# Side-chain replacements in an antibody Fv directed at insect profilin

The binder covered a surface of profilin from Neoptera formed by the helices near the two ends of the protein, together with neighbouring loops. All structures and outcomes described here were computed, and no experimental affinity measurements supported them.

Target sequence: MSSWQDYVDKHLLASRCVTKAAIAGHDGNVWAKSDGFDVSKEELSKIALGFENQDTLTSSGITLASVRYIYLSGTDKVIRAKQGKVGAHCVKTQQTIVVSLYEDPVQPQQAALVVEKLGDHLVAHGY

Starting Fv: VH: QITLKESGPTLVKPTQTLTLTCTFSGFSLSNSNVAVSWIRQPPGKALEWLASIYGSDSKDYNPSLKSRLTVTKDTSKNQVVLTMTNMDPVDTATYYCARIRHFAFGYWGQGTLVTVSS VL: DIQMTQSPSSLSTSVGDRVTITCRASQDSASFFAWYQQKPGKAPKLLIYDNTKLQSGVASRFSGSGSGTDFTFTISSLQPEDVATYFCQQIYVFIFTFGQGTKLEIK

Structure prediction before any mutation:
Amino acid sequence: MSSWQDYVDKHLLASRCVTKAAIAGHDGNVWAKSDGFDVSKEELSKIALGFENQDTLTSSGITLASVRYIYLSGTDKVIRAKQGKVGAHCVKTQQTIVVSLYEDPVQPQQAALVVEKLGDHLVAHGY
Amino acid sequence: QITLKESGPTLVKPTQTLTLTCTFSGFSLSNSNVAVSWIRQPPGKALEWLASIYGSDSKDYNPSLKSRLTVTKDTSKNQVVLTMTNMDPVDTATYYCARIRHFAFGYWGQGTLVTVSS
Amino acid sequence: DIQMTQSPSSLSTSVGDRVTITCRASQDSASFFAWYQQKPGKAPKLLIYDNTKLQSGVASRFSGSGSGTDFTFTISSLQPEDVATYFCQQIYVFIFTFGQGTKLEIK
Repeated sequence: MSSWQDYVDKHLLASRCVTKAAIAGHDGNVWAKSDGFDVSKEELSKIALGFENQDTLTSSGITLASVRYIYLSGTDKVIRAKQGKVGAHCVKTQQTIVVSLYEDPVQPQQAALVVEKLGDHLVAHGY
Repeated sequence: QITLKESGPTLVKPTQTLTLTCTFSGFSLSNSNVAVSWIRQPPGKALEWLASIYGSDSKDYNPSLKSRLTVTKDTSKNQVVLTMTNMDPVDTATYYCARIRHFAFGYWGQGTLVTVSS
Repeated sequence: DIQMTQSPSSLSTSVGDRVTITCRASQDSASFFAWYQQKPGKAPKLLIYDNTKLQSGVASRFSGSGSGTDFTFTISSLQPEDVATYFCQQIYVFIFTFGQGTKLEIK
């Protein structure tokens, strides 16, 4: 088991604020993911590009494990999206993207705090 | 040239609060890709990580000491400050500040010995 | 909870010999392992980071290897200036932990 898998399991999922998560390179290659979160390289690479092309997110949303999420807001470092009662919170670091799903009753800012703590940690360490 | 230097009192009485300052040069905590940590070493014993503070102002603390530790920064002065409450003789150690990169401590201060004694 | 077991605690050997020091992590998550050299009265010096990568300015006789819970630090041919205490270090999620050290001496 890699250290990347521990960030998914022992931080993201263990928070109970995130139900599915993945860590990937900017090229879309998955470094670690939660069980059953069948994200593709194509889906993840489009999200990585979307941090710099937010107008495309407004029109097309993001897709994770074949489910489309409607873009709500973001920056060059954060993407927020939603599909029904399931939200997506994604962050971009120097070498990675971290994508996560959360569900009611978890509030968007609870998921954001958990996911962005990992993002800040990776950025500070050169990832 | 990256340098770090610890400063503060060298003798503290039990129950007092220790305040140490790390002054550094060659990098800035205005950059989100850097962090500074405090590590201590009791005489003849292993190193113990205490706390980290990141350019983002995020902080991590050793869980066994979290209730006693506060770390802050002053980015304009290139300083990080550690506060440790309720000092005890077992806290006698050399205290280091260090810069983190790649999950390791590549640059260390010279350290400052803090003795806790009545 | 998170513990590092470093062995041996001390080692005495000859110039030119191969030196091996081992650290075992209590949990299988130490992909970000590092090794340090510390001489008396000095701060630690980083030798190896990210399990196998040499820090800039570190001699090629130093190396690191291992995976899972077992990690090994090697000096391929001991030199007189290598007399020091050596420590391993890992990060588990957000927490840094150090080994207790191996004191290396020359016979």

Residues were numbered sequentially along each chain, not by an antibody scheme. Binder residues carry the label heavy or light, and all others belong to the target. Each mutant was made from, and compared with, the incumbent, meaning the best design up to that point.

## 1. Heavy Y54->S

Heavy Y54->S was predicted to leave the Fv binding profilin far more tightly, and this mutant became the incumbent. The CDR-H2 tyrosine had hydrogen-bonded to target H121 and lain against H121 and A124, whereas serine only grazed A124. Heavy H102 gained contact with Y127, while hydrogen bonds from heavy F103 to H125 and light Y92 to K10 disappeared. These contacts did not readily explain the gain, though the bulky ring may have hindered the seating of other loops.

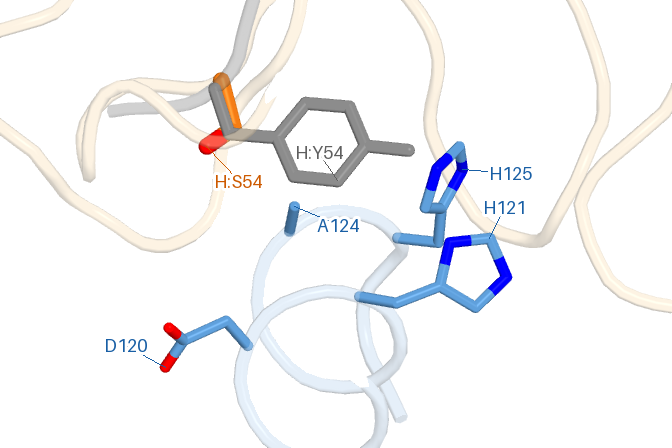
Heavy Y54->S near target D120, H121, A124 and H125, with the old side chain gray, the new one orange and target residues blue. Only one of the repeated predictions is pictured each time, with dashes for its possible hydrogen bonds; a bond that most other predictions lack is treated as absent in the text.

## 2. Heavy S32->V

The computed effect of heavy S32->V was that binding stayed about the same, so the incumbent was kept. In CDR-H1, serine had brushed target V123 and A124. Valine made a nonpolar contact with V123, but heavy N33 lost its own, suggesting an even exchange.

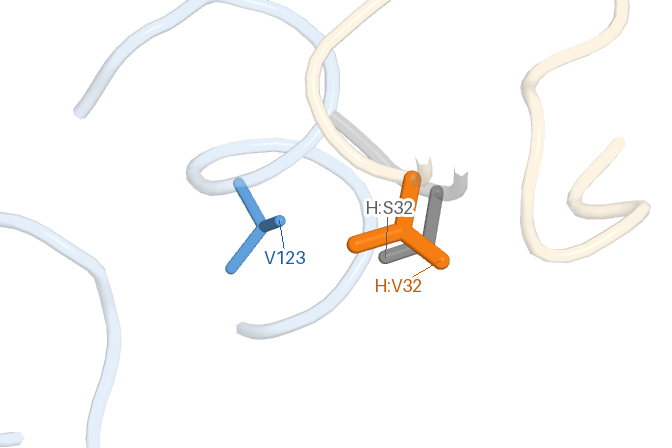
Heavy S32->V beside target V123.

## 3. Light F94->H

Adding light F94->H was expected to make binding much weaker. The CDR-L3 phenylalanine had nestled among target H11, K117 and H121; with histidine, no reliable binding arrangement emerged. A smaller, more polar ring apparently suited this site poorly.

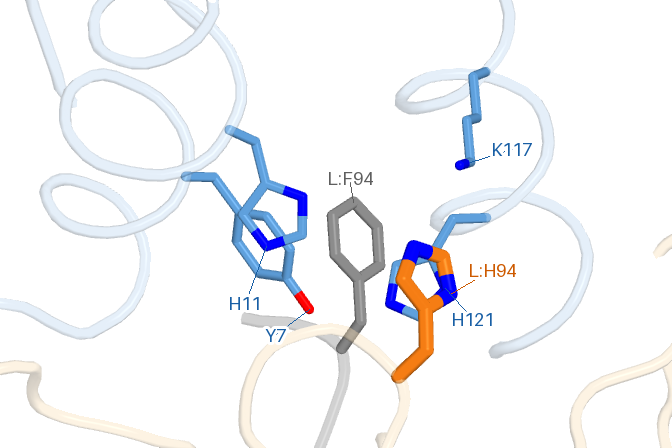
Light F94->H among target Y7, H11, K117 and H121.

## 4. Light F94->R

In the prediction, light F94->R left the Fv binding far less tightly. The ring's contacts with target H11, K117 and H121 gave way to an uncertain complex. A flexible, positive side chain next to K117 was plausibly a poor substitute for a flat, nonpolar one.

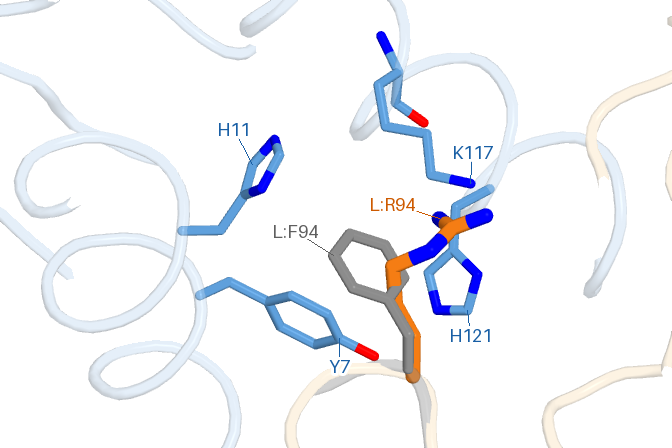
Light F94->R, overlaid on the earlier design's pose, with target Y7, H11, K117 and H121.

## 5. Light S31->Q

The modelled effect of light S31->Q was binding neither clearly stronger nor weaker, and the replacement was not retained. Both residues made a backbone hydrogen bond from CDR-L1 to target S3, which probably explained why the side chain mattered little.

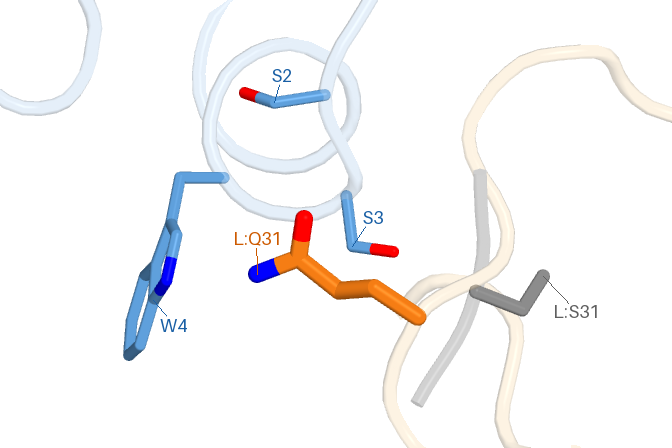
Light S31->Q beside target S2, S3 and W4.

## 6. Light F32->R, V93->I and F94->Y

Introducing light F32->R, V93->I and F94->Y was predicted to weaken binding greatly. Light F32 had rested on target S3 and W4, light V93 on D6 and Y7, and light F94 on H11, K117 and H121. The mutant could not be placed with confidence, and no single replacement could be blamed.

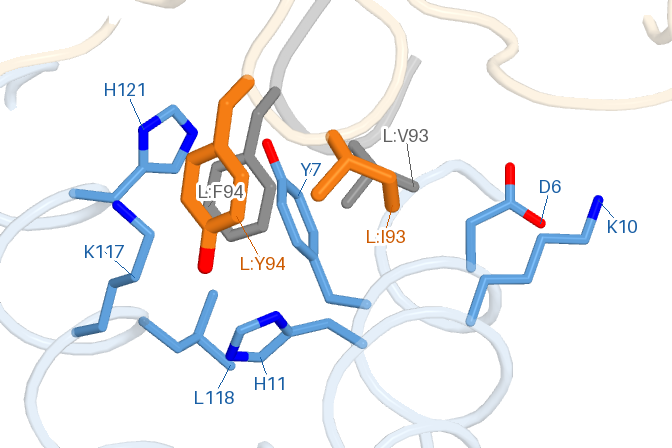
Light V93->I and F94->Y with target D6, Y7, H11, K117 and H121.

## 7. Heavy S54->Y, light Y92->F and light F96->M

Heavy S54->Y with light Y92->F and F96->M left the Fv binding less tightly, as modelled. The restored tyrosine regained target H121 and A124, and heavy H102 again lacked contact with Y127. In CDR-L3, light F92 reached K10 as well as D6, but light M96 only skimmed H125, where phenylalanine had packed. The direction agreed with mutant 1, although the contributions were not separated.

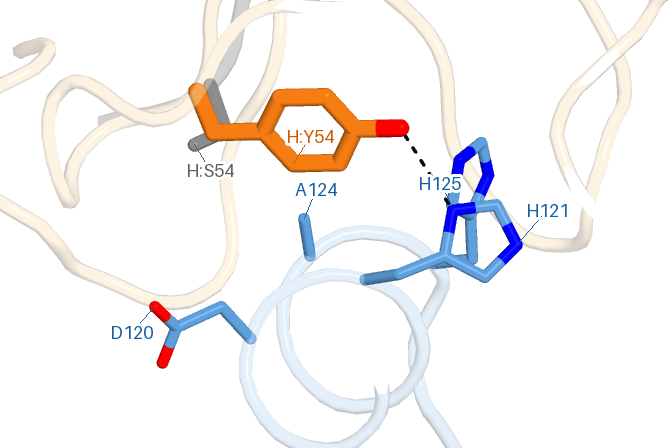
Heavy S54->Y near target D120, H121, A124 and H125.

## 8. Heavy I100->L, light I91->V and light F96->L

The expected effect of heavy I100->L with light I91->V and F96->L was much weaker binding. Heavy L100 in CDR-H3 kept the contact with target H125, but light L96 lost it. Light V91 still brushed Y7 but no longer H121, and heavy H102 left Y127. Though chemically conservative, these changes may together have loosened the fit around H125.

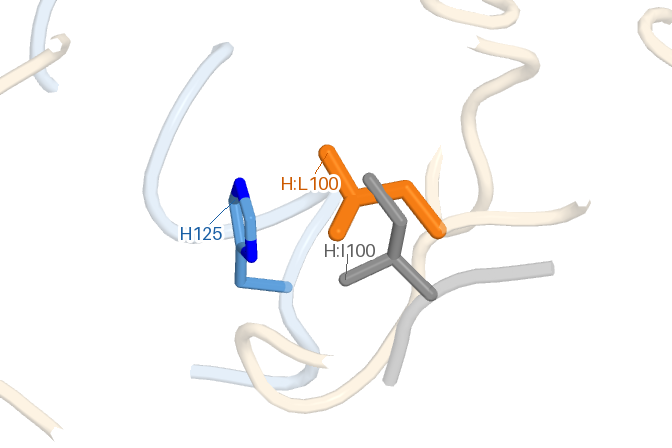
Heavy I100->L beside target H125.

## 9. Heavy V34->I, heavy R101->Y and light F94->H

Adding heavy V34->I, heavy R101->Y and light F94->H was computed to weaken binding sharply. Heavy V34 had only grazed target A124, and heavy R101 Q94, H125 and G126. No dependable complex emerged. Light F94->H had done likewise alone and could have accounted for the result.

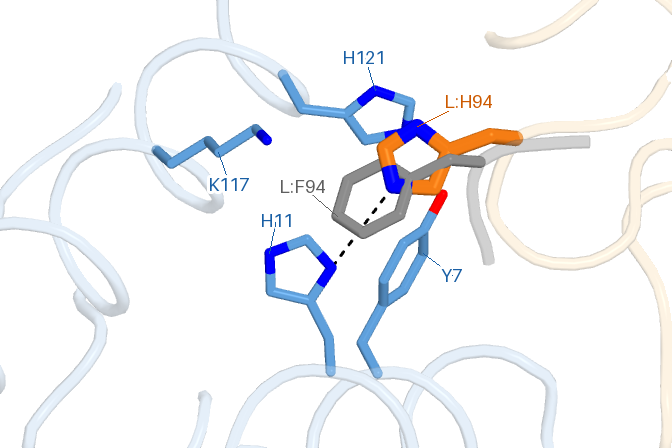
Light F94->H with target Y7, H11, K117 and H121.

## 10. Heavy N33->D, light V93->Y and light F94->Y

Heavy N33->D with light V93->Y and F94->Y was predicted to leave the Fv binding far less tightly. Heavy N33 had touched target V123, and light V93 and F94 had together spanned both helices. The mutant's contacts were unresolved. Adjacent tyrosines might have crowded CDR-L3, but the new negative charge could also have contributed.

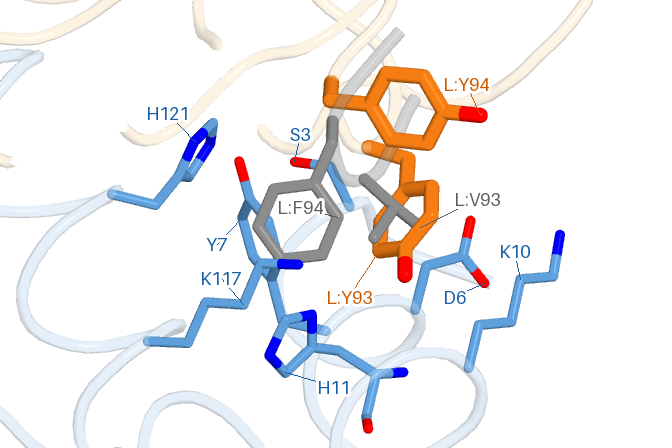
Light V93->Y and F94->Y with target D6, Y7, H11, K117 and H121.

## 11. Heavy H102->N, light A30->S and light I91->Y

The modelled effect of heavy H102->N with light A30->S and I91->Y was a large loss of affinity. Heavy H102 had shared a backbone hydrogen bond with target H125 and lain against G126 and Y127, while the two light residues made only glancing contacts. Without a trustworthy structure, loss of the histidine ring could not be distinguished from crowding by tyrosine.

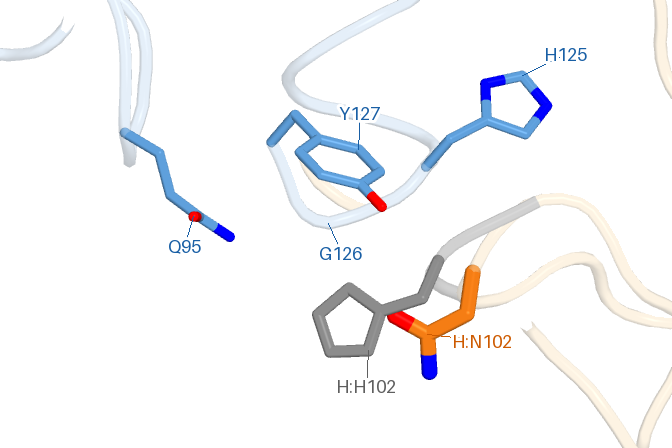
Heavy H102->N near target Q95, H125, G126 and Y127.

## 12. Heavy S32->Y, V34->Y and S54->N

Adding heavy S32->Y, V34->Y and S54->N was expected to make little difference to binding, and the incumbent stood. All three original residues had brushed target A124. Heavy Y32 now bonded to its backbone and heavy N54 pressed against it, while heavy Y34 remained marginal. Heavy S56 also gained a hydrogen bond to D120. Losses between heavy N33 and V123, and of the light V93 hydrogen bond to Y7, perhaps offset these gains.

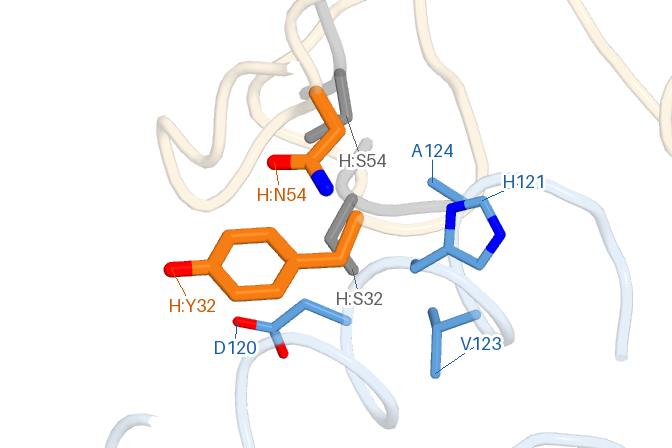
Heavy S32->Y and S54->N with target D120, H121, V123 and A124.

## 13. Heavy N33->F

As computed, heavy N33->F left the Fv binding far less tightly. Phenylalanine kept the CDR-H1 contact with target V123 and added Q94, so the contacts did not explain the loss. The position may have preferred a small, polar residue.

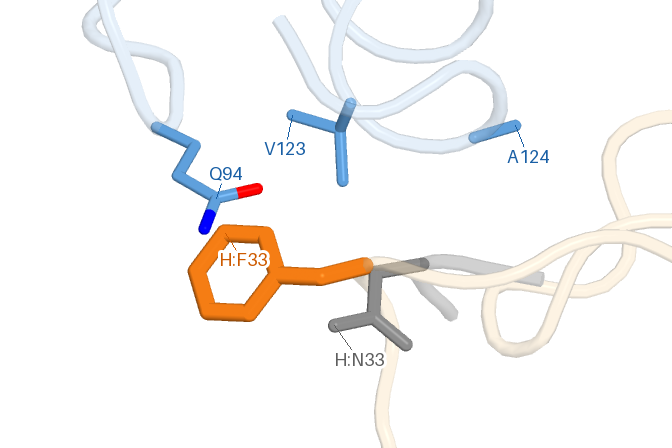
Heavy N33->F near target Q94, V123 and A124.

## 14. Light F32->T

The predicted effect of light F32->T was weaker binding. Packing against target S3 and W4 was exchanged for a hydrogen bond to S3, and heavy F103 picked up W4. The polar contact seemingly failed to compensate for the missing ring.

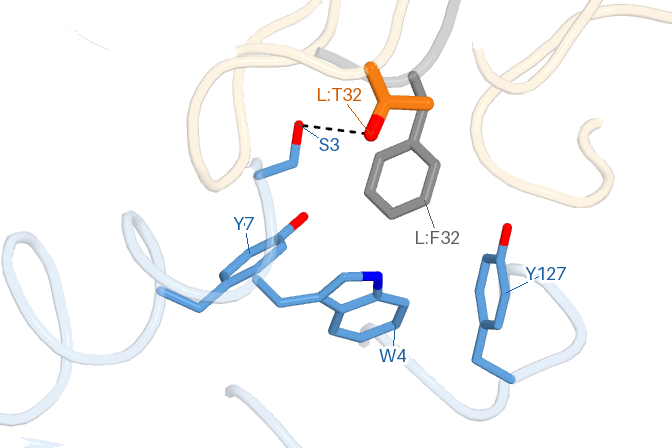
Light F32->T with target S3, W4, Y7 and Y127.

## 15. Heavy S32->V, heavy D60->T and light A30->H

Adding heavy S32->V, heavy D60->T and light A30->H was expected to make binding tighter, and this mutant became the incumbent. Light A30 had scarcely reached target S3, whereas histidine lay against M1 and S3 and hydrogen-bonded to D6 through backbone and side chain. Heavy V32 again took over V123 from heavy N33, and heavy T60 gave up the CDR-H2 salt bridge to K117. Heavy S54 settled against A124, and light Y92 against K10. The histidine, a suitable donor for acidic D6, was a plausible source of the gain, but only the valine had been tested alone.

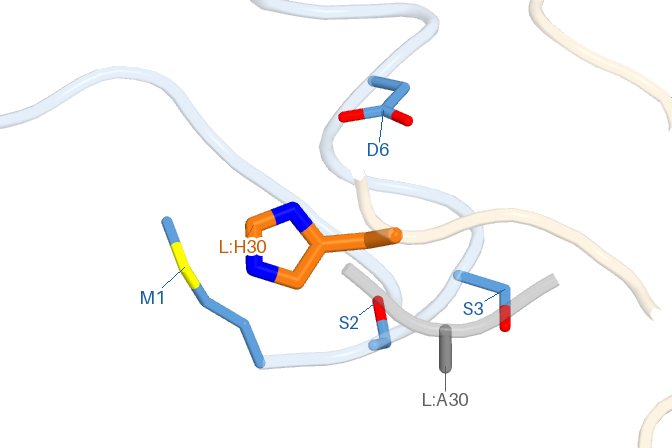
Light A30->H beside target M1, S2, S3 and D6.

## 16. Light H30->A, Y92->I and F94->D

Light H30->A, Y92->I and F94->D were predicted to leave the Fv binding far less tightly. Alanine touched target D6 without the hydrogen bonds, isoleucine lost K10, and aspartate merely grazed H121 and H125. Light V93 also lost its hydrogen bond to Y7. New CDR-H3 contacts apparently could not offset these combined losses.

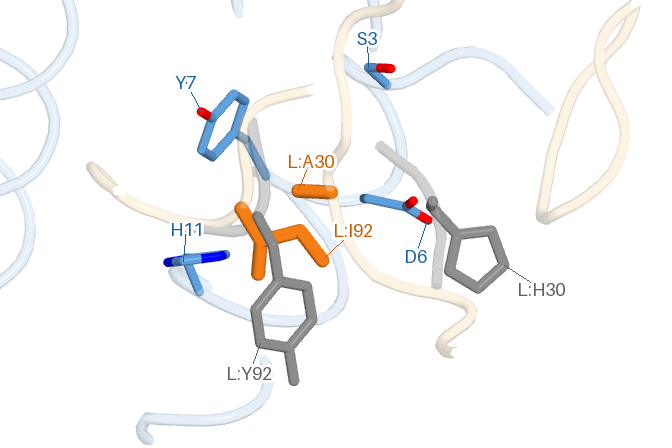
Light H30->A and Y92->I, with the old binder overlaid on the new pose, near target S3, D6, Y7 and H11.

## The resulting design and the target's preferences

Mutant 15 was the best overall and was predicted to bind far more tightly than the starting Fv. It carried heavy S32->V, Y54->S and D60->T, together with light A30->H.

Final Fv: VH: QITLKESGPTLVKPTQTLTLTCTFSGFSLSNVNVAVSWIRQPPGKALEWLASISGSDSKTYNPSLKSRLTVTKDTSKNQVVLTMTNMDPVDTATYYCARIRHFAFGYWGQGTLVTVSS VL: DIQMTQSPSSLSTSVGDRVTITCRASQDSHSFFAWYQQKPGKAPKLLIYDNTKLQSGVASRFSGSGSGTDFTFTISSLQPEDVATYFCQQIYVFIFTFGQGTKLEIK

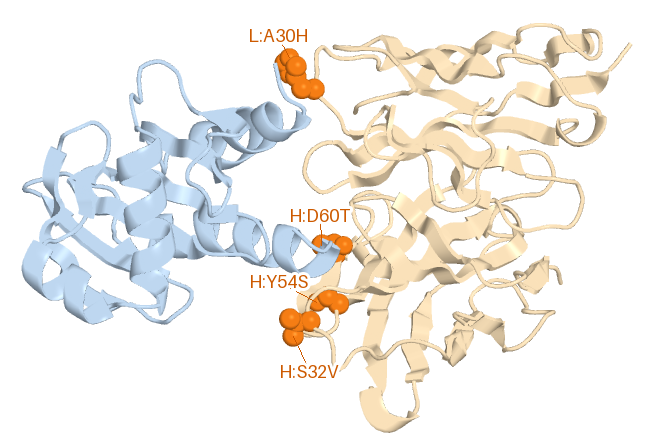
The whole final complex, with profilin pale blue, the Fv pale orange and side chains differing from the start as orange spheres.

The predictions favored a largely aromatic, nonpolar core: light F94 among target H11, K117 and H121; light F32 against S3, W4 and Y7; heavy F103 across both helices; and heavy I100 and light F96 at H125. Backbone hydrogen bonds from light V93 and heavy H102 accompanied this packing. Around the core, they favored serine over tyrosine at heavy 54 and asparagine over phenylalanine at heavy 33, which hydrogen-bonded to Q94 in the final design. Histidine at light 30, facing D6, was favored as part of a combination.

Heavy 32 and light 31 tolerated change, and the heavy D60 salt bridge appeared dispensable. The clearest thing to avoid was replacing light F94, since every mutant that did so, alone or in combination, had much weaker predicted binding. Removing the ring at light 32 was also disfavored, and added contacts alone were a poor guide to predicted affinity.